Changing a nanobody at the surface of a Schistosoma PDZ protein

Our target is a PDZ domain-containing protein from Schistosoma, possibly just one domain of it: MPRKYYARLCTLQKWENYSGYGFSLQATKGKVGHYISEVDQQSPAFAAGLRDGDYVVEVNGVNIVPNQHQEVVQCILKNPSKVSLLVLDPESKAYFENNSINVSKFMVDIEKVYCPAVNPFTSGQKVNGHNELGHNSI

Our starting binder is this nanobody: QVQLQESGGGLVQAGGSLRLSCAASGSDVSLAITTWYRQAPGKQREWVATMDVGGDTNYASSVEGRFTLSRDNAKNTVYLQMNSLKPEDTAVYYCNLEDLRGDYWGQGTQVTVSS

Backbone model:
């Protein structure tokens, strides 16, 4: 049986014909921690397996849970072309917290998902979601 | 939706100054990388200056010491102060803003430096 609770390492890379990564980051009011939101369909974030509500533990192998929002955004944007995010869906976050399990890049139960180097949505491949409708650059 | 409104361009004599503004809506300049580019007629677009998310600035060697980036978070605006202008600074200047969601461009503002 596949394990019900696990971390995911989502590796995003930018595509020449797509603007940005296609997600938003939300801070938890009054608490440390950040969540993924507004994942655009057919984006690098979507292709890397990010989902709305994912909790961000690490950016590029560095724990960022205690960091302020601007600091986390700076870490994500530091490399202009790619980023790896270690994330937990809400159910997995609750499970690991309730069982006092530390989540890091060293866990054996990490699902690794890689965004393709070339945008698969513009070469005739059809995957769920929008192409450029939500956040087109001018 | 993100929009960038550039302003502050115009005609100025060599040695003069201009301040360009890039006012953003739909994206927070304090959570974005802001870059100015310029393009003279018949030339490729060239990088001028970048301010990272944390506010650190970097400049092309052709403008370092003469141009200064700054940011006013309350007005959600980035500024390019251009001093000691030269005729070779004549170009359309473009503001680029990159946040987590995307990469956005303004329409450009013309700077013309007369000798």
């Amino acid at each position: 049986m596949p394990r019900k609770y696990y971390a995911r390492l989502c590796t995003l890379q930018k595509w020449e014909n797509y603007s940005g990564y296609g997600f938003s980051l939300q801070a938890t009011k009054g608490k440390v921690g950040h969540y993924i939101s507004e994942v655009d369909q057919q984006s690098p974030a979507f292709a890397a397996g990010l989902r709305d509500g994912d909790y961000v533990v690490e950016v590029n192998g560095v724990n960022i849970v205690p960091n302020q929002h601007q600091e986390v955004v700076q870490c994500i944007l530091k490399n202009p072309s790619k980023v790896s995010l270690l994330v937990l869906d809400p159910e997995s976050k609750a499970y690991f917290e309730n069982n006092s399990i530390n989540v890091s890049k060293f866990m054996v139960d990490i699902e690794k998902v890689y965004c393709p180097a070339v945008n698969p949505f513009t070469s005739g491949q059809k995957v769920n979601g929008h192409n450029e409708l939500g956040h087109n650059s001018i | 939706q993100v929009q960038l409104q550039e302003s502050g361009g115009g005609l100025v004599q060599a040695g003069g100054s201009l301040r360009l503004s890039c006012a953003a809506s739909g994206s927070d300049v304090s959570l974005a990388i802001t870059t100015w580019y310029r393009q003279a007629p018949g030339k490729q677009r060239e990088w001028v200056a970048t301010m990272d998310v944390g506010g650190d600035t970097n400049y092309a060697s052709s403008v370092e010491g003469r141009f200064t980036l700054s940011r006013d978070n309350a007005k959600n605006t980035v500024y390019l102060q251009m001093n000691s202008l030269k005729p070779e600074d004549t170009a359309v200047y473009y503001c680029n803003l990159e946040d987590l969601r995307g990469d956005y461009w303004g329409q450009g503002t013309q700077v013309t430096v007369s000798s």

On one side of the site, the target offers a helix. Against it, the binder's Ser30, Leu31 and Val53 gather around the target's Gln70, while Ile33 rests on the target's Leu77. On the other side are loops and a strand, which receive the binder's CDR3. Here Leu100 lies among hydrophobic side chains, Arg101 reaches the target's Glu38 and Asp40, and Glu98 pairs with the target's Lys14.

Everything I say about structures and binding comes from computational prediction, not measurement. Residues are numbered sequentially along each chain, without an antibody numbering scheme. Every change is on the binder, and every mutant is compared with the current lead, initially the starting nanobody.

So, the R101Y mutant versus the current lead: it is predicted to bind far more weakly. Arg101 forms salt bridges with the target's Glu38 and Asp40, hydrogen bonds to Ser24 and the Glu38 backbone, and leans on Phe23. With tyrosine, no reliable binding arrangement emerges. A neutral ring is presumably a poor substitute for a flexible cation beside acidic residues.

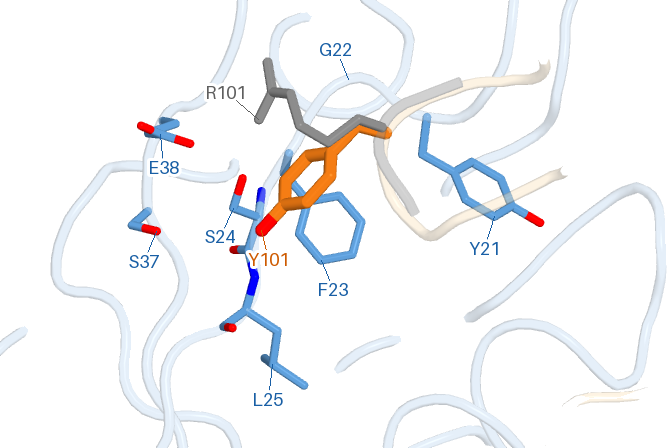
R101Y laid onto the earlier pose near the target's Phe23, Ser24 and Glu38, with the old side chain gray, the new one orange and target residues blue. Dashes in these pictures mark polar contacts in a single prediction; a bond that most other predictions lack is treated as absent in the text.

R101G is worth a look, because it impairs predicted binding, and plainly so. Glycine removes the side chain that reaches the target's acids, and again the complex is uncertain. The penalty is smaller than with tyrosine, perhaps because glycine loses the charge without adding awkward bulk. We keep arginine.

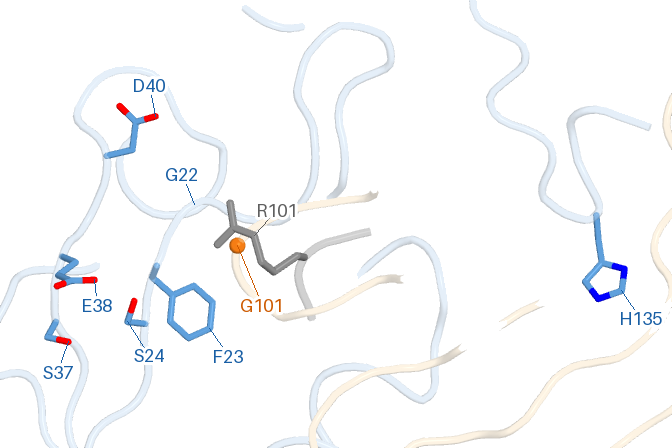
R101G with the target's Phe23, Ser24, Glu38 and Asp40.

When D103L is modeled, the complex is greatly stabilized. Asp103, in CDR3, makes a backbone hydrogen bond to the target's Ser19, and leucine makes the same one, so the contacts don't explain the gain. Possibly it helps to shed a negative charge from a loop that approaches acidic target residues. This mutant becomes the current lead.

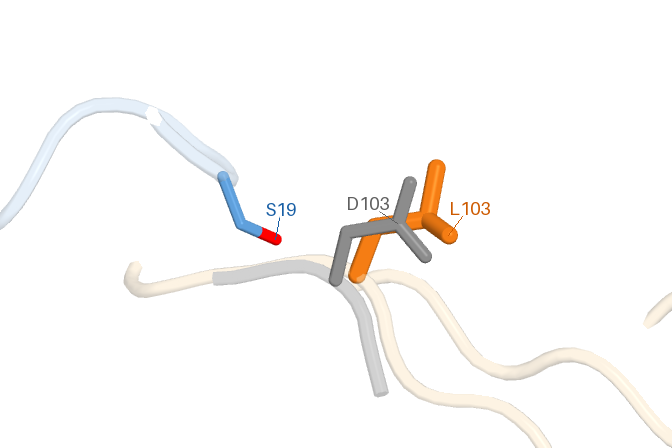
D103L beside the target's Ser19.

Predicted binding, given R101P and L103D together, drops sharply. The mutant cannot be placed with confidence, leaving the salt bridges at 101 and the bond to the target's Ser19 in doubt. Proline has neither a charge nor a backbone NH, and aspartate undoes the previous gain. Either could hurt, and we can't apportion the loss.

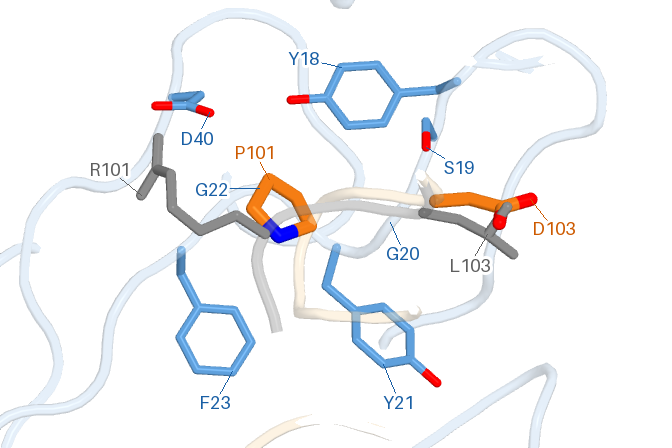
R101P and L103D laid onto the earlier pose, near the target's Ser19, Tyr21, Phe23 and Asp40.

Now R101K on the binder: predicted binding is up against the current lead. Lysine gives up arginine's hydrogen bond to the target's Ser24 and its salt bridge to Glu38, but keeps the Asp40 salt bridge and the bond to the Glu38 backbone. It packs against Gly22, Phe23, Glu38 and Asp40, and its own backbone now hydrogen bonds with those of Gly22 and Phe23. My reading is that the slimmer cation lets the main chain settle closer. We carry Lys101 forward with Leu103.

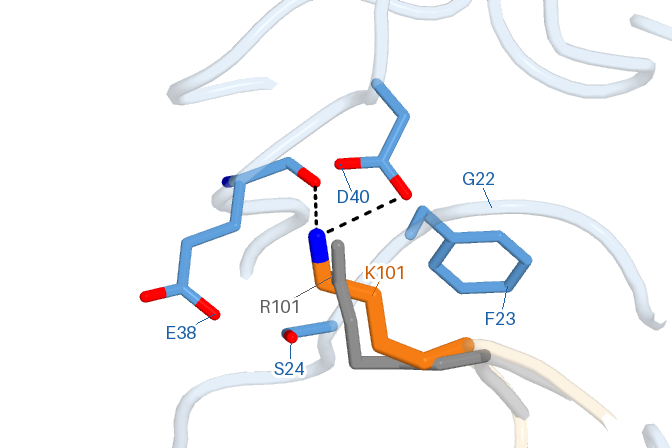
R101K among the target's Gly22, Phe23, Ser24, Glu38 and Asp40.

With G54A present, the binder's grip is expected to stay about the same. Gly54, in CDR2, only grazes the target's Gln74. Alanine packs against that residue, and the backbones of both Ala54 and Val53 hydrogen bond to it, while Lys101 loses its packing on the target's Glu38. New contacts need not bring a net benefit, and glycine stays.

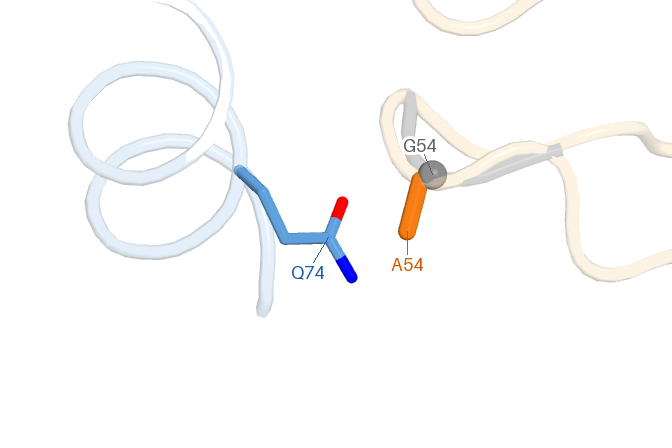
G54A next to the target's Gln74.

Take the double mutant D52N and E98A against the current lead: it is predicted to bind much more weakly, with no dependable pose. Asp52, in CDR2, hardly meets the target's Gln74, whereas Glu98 makes a salt bridge to the target's Lys14 that alanine cannot form. That makes E98A the natural suspect, but neither change is tested alone.

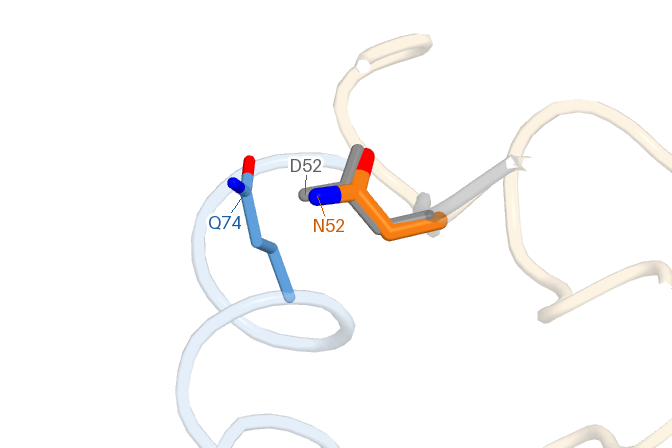
D52N laid onto the earlier pose, beside the target's Gln74.

K101Y deserves a look, since it severely impairs predicted binding. Lysine's backbone pairing and its salt bridge to the target's Asp40 give way to an unresolved complex. Tyrosine has now fared badly in two backgrounds, which suggests a mismatch with this acidic spot itself.

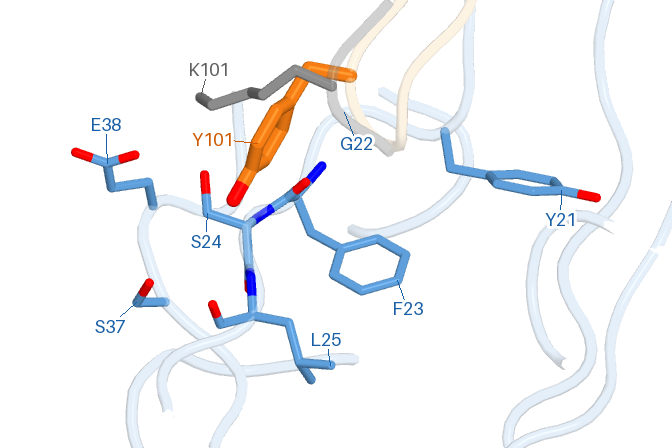
K101Y laid onto the earlier pose, near the target's Gly22, Phe23, Ser24 and Glu38.

When we model V53P, the complex is destabilized. Val53 lies against the target's helix, touching Gln70, Val73 and Gln74. Proline retains the backbone hydrogen bond to Gln70 but packs only on Gln74. Its ring, tied back to the main chain, apparently covers the helix less well than valine's branches, so we keep valine.

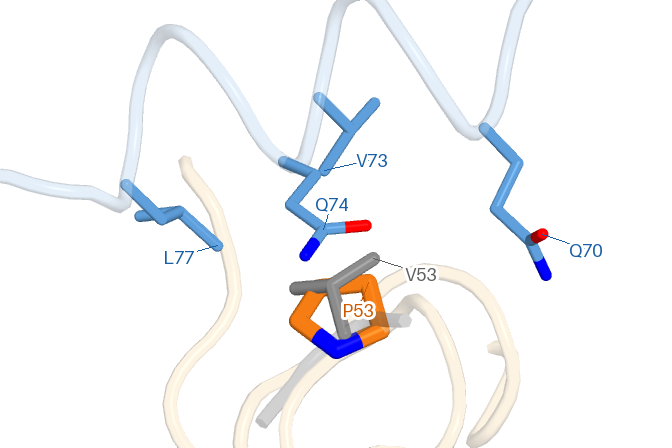
V53P facing the target's Gln70, Val73, Gln74 and Leu77.

Given K101I, computed binding falls steeply, and the binder finds no convincing position. Isoleucine offers hydrocarbon for packing, as lysine's stem does, but it branches near the backbone and has no amine for the target's Asp40 or the Glu38 backbone. Hydrophobic surface alone seems insufficient here.

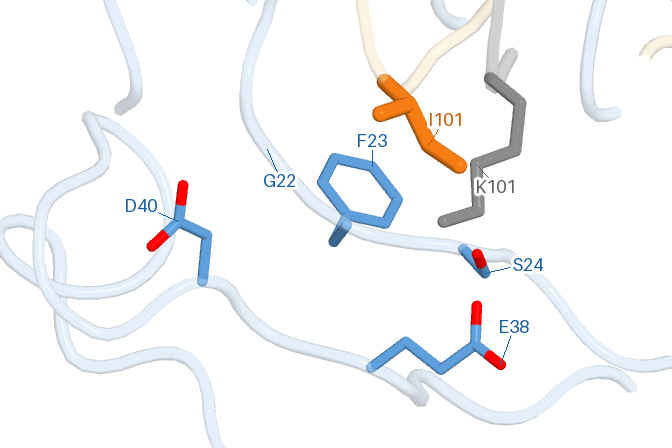
K101I with the target's Gly22, Phe23, Glu38 and Asp40.

Next, L103H on the binder: predicted binding is essentially flat. In the current lead, Leu103 just brushes the target's Ser19 and Gly20, and histidine makes a backbone hydrogen bond to Ser19. That such different side chains do equally well fits the idea that losing aspartate mattered more than gaining leucine. The current lead stands.

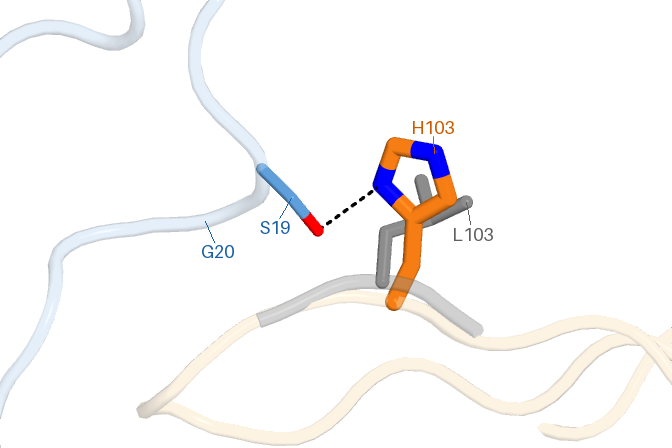
L103H beside the target's Ser19 and Gly20.

With I33H in place, the binder's hold is expected to loosen. Ile33, in CDR1, makes a hydrophobic contact with the target's Leu77. Histidine still touches Leu77 and adds a hydrogen bond to its backbone, but Lys101 loses its packing on the target's Glu38. The polar ring may simply be a poorer partner for leucine, and we retain isoleucine.

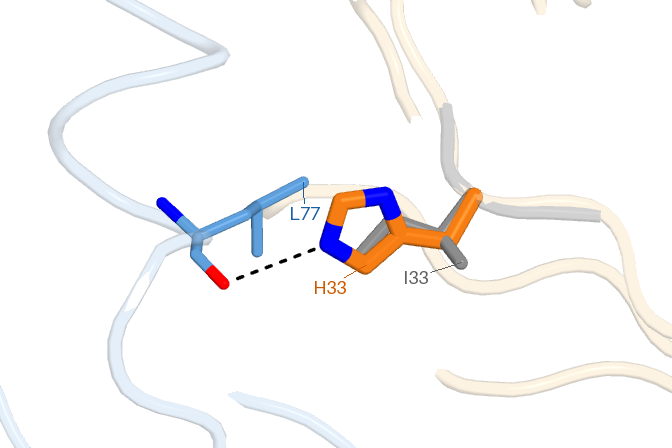
I33H at the target's Leu77, with the old binder laid onto the new pose.

So, D52S with L100M versus the current lead: this mutant is predicted to bind far more weakly. Serine, like Asp52, scarcely reaches the target's Gln74. Leu100 nestles among the target's Phe23, Val73, Ile76 and Leu77, with backbone hydrogen bonds to Tyr21 and Gly22. Methionine keeps those bonds but exchanges Val73 for Leu25, and neighboring Lys101 loses its backbone pairing with Gly22 and Phe23 and its packing on Glu38. The longer side chain may shift the loop, though we can't exclude a role for D52S.

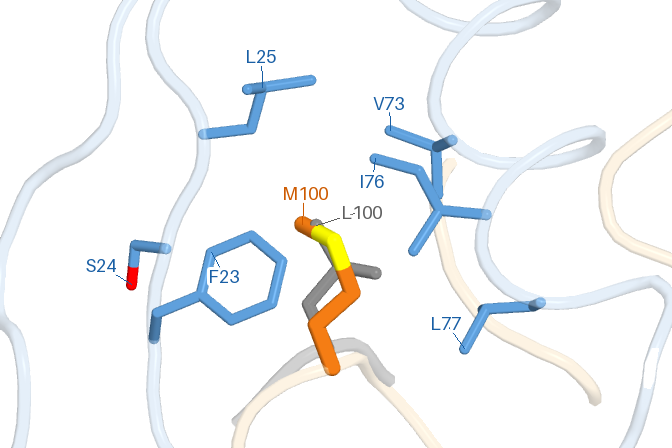
L100M among the target's Phe23, Leu25, Val73, Ile76 and Leu77.

The pairing of G54Q and K101I is worth examining, because it greatly impairs predicted binding. Glutamine adds length where glycine skims the target's Gln74, and isoleucine removes the charge facing the target's Asp40. No trustworthy pose results. Since K101I does comparable damage alone, we learn little about glutamine, except that it offers no rescue.

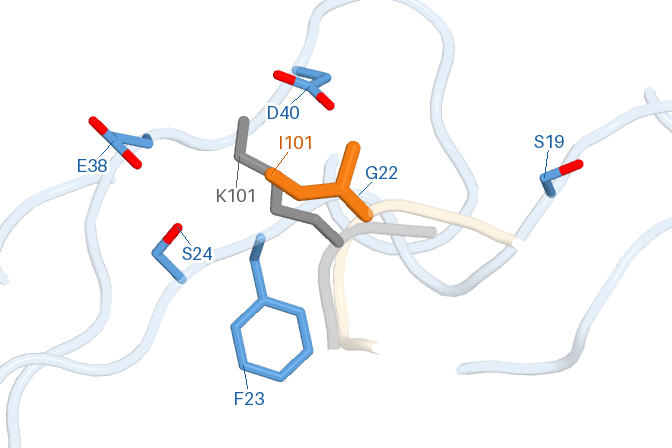
K101I laid onto the earlier pose, near the target's Gly22, Phe23, Glu38 and Asp40.

When L100K is modeled, the complex is strongly destabilized, and its geometry becomes uncertain. Lysine would put a charge where leucine sits among the target's Phe23, Val73, Ile76 and Leu77. Burying an amine without a partner is costly, so the side chain that suits position 101 is probably ill suited one residue earlier.

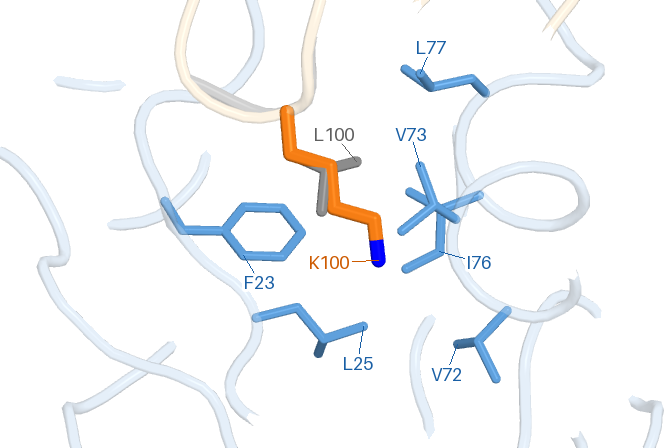
L100K laid onto the earlier pose, among the target's Phe23, Leu25, Val73, Ile76 and Leu77.

Predicted binding, given L100F, drops a long way. Phenylalanine preserves leucine's hydrophobic character, yet it yields no credible placement in the same pocket. I infer that shape matters as well as polarity, and that a broad, rigid ring is hard to accommodate. Leucine stays.

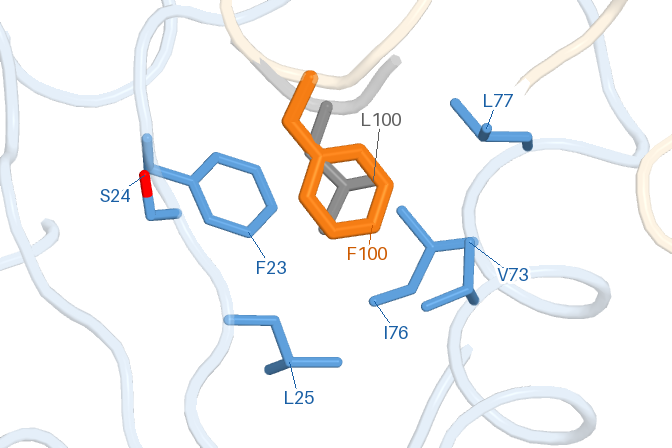
L100F with the target's Phe23, Leu25, Val73, Ile76 and Leu77.

Now D28I and L103I on the binder: predicted binding is up against the current lead. Position 28, in CDR1, has no lasting target contact before or after. Ile103 packs on the target's Ser19 and Gly20, which leucine only brushes. Elsewhere, Glu98 gains packing on the target's Leu77, and Leu100 on its Leu25. CDR3 may be seated more snugly, but we can't credit either change separately. Both are carried forward.

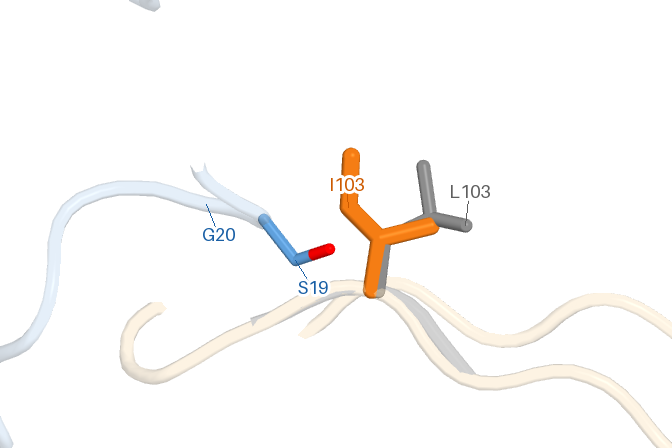
L103I beside the target's Ser19 and Gly20.

That mutant is the best design overall, differing from the start by D28I, R101K and D103I. Its interface is modeled with confidence, and it is predicted to bind far better than the starting nanobody.

Here is its sequence: QVQLQESGGGLVQAGGSLRLSCAASGSIVSLAITTWYRQAPGKQREWVATMDVGGDTNYASSVEGRFTLSRDNAKNTVYLQMNSLKPEDTAVYYCNLEDLKGIYWGQGTQVTVSS

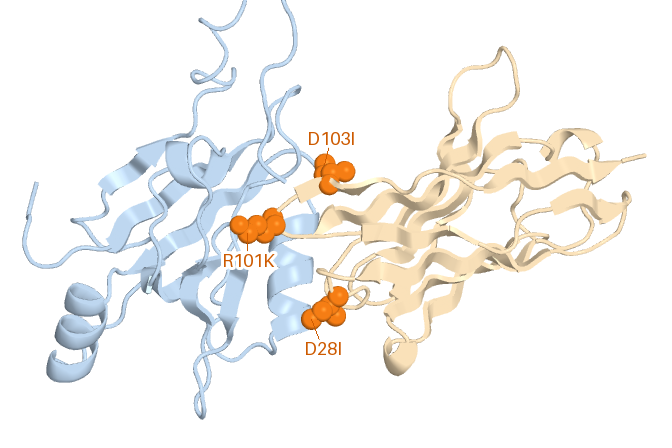
The whole final complex, with the target pale blue, the binder pale orange and the side chains that differ from the start as orange spheres.

What, then, does this target want? The predictions favor an interface anchored by the binder's positions 100 and 101. At 100 they favor leucine, filling the pocket of the target's Phe23, Leu25, Val73, Ile76 and Leu77. At 101 they favor a flexible cation reaching the target's Asp40, lysine ahead of arginine. The binder's backbone at these positions pairs with the target's from Tyr21 to Phe23.

Around that anchor, the predictions favor compact hydrophobic side chains against the helix, namely Ile33 and Val53, alongside the untested Leu31. At 103 they favor an uncharged residue, with isoleucine in the best design. Glu98 seems worth keeping for the target's Lys14, though the evidence comes from a double change. They argue against lysine, phenylalanine and possibly methionine at 100, neutral residues at 101, aspartate at 103, proline at 53 and histidine at 33.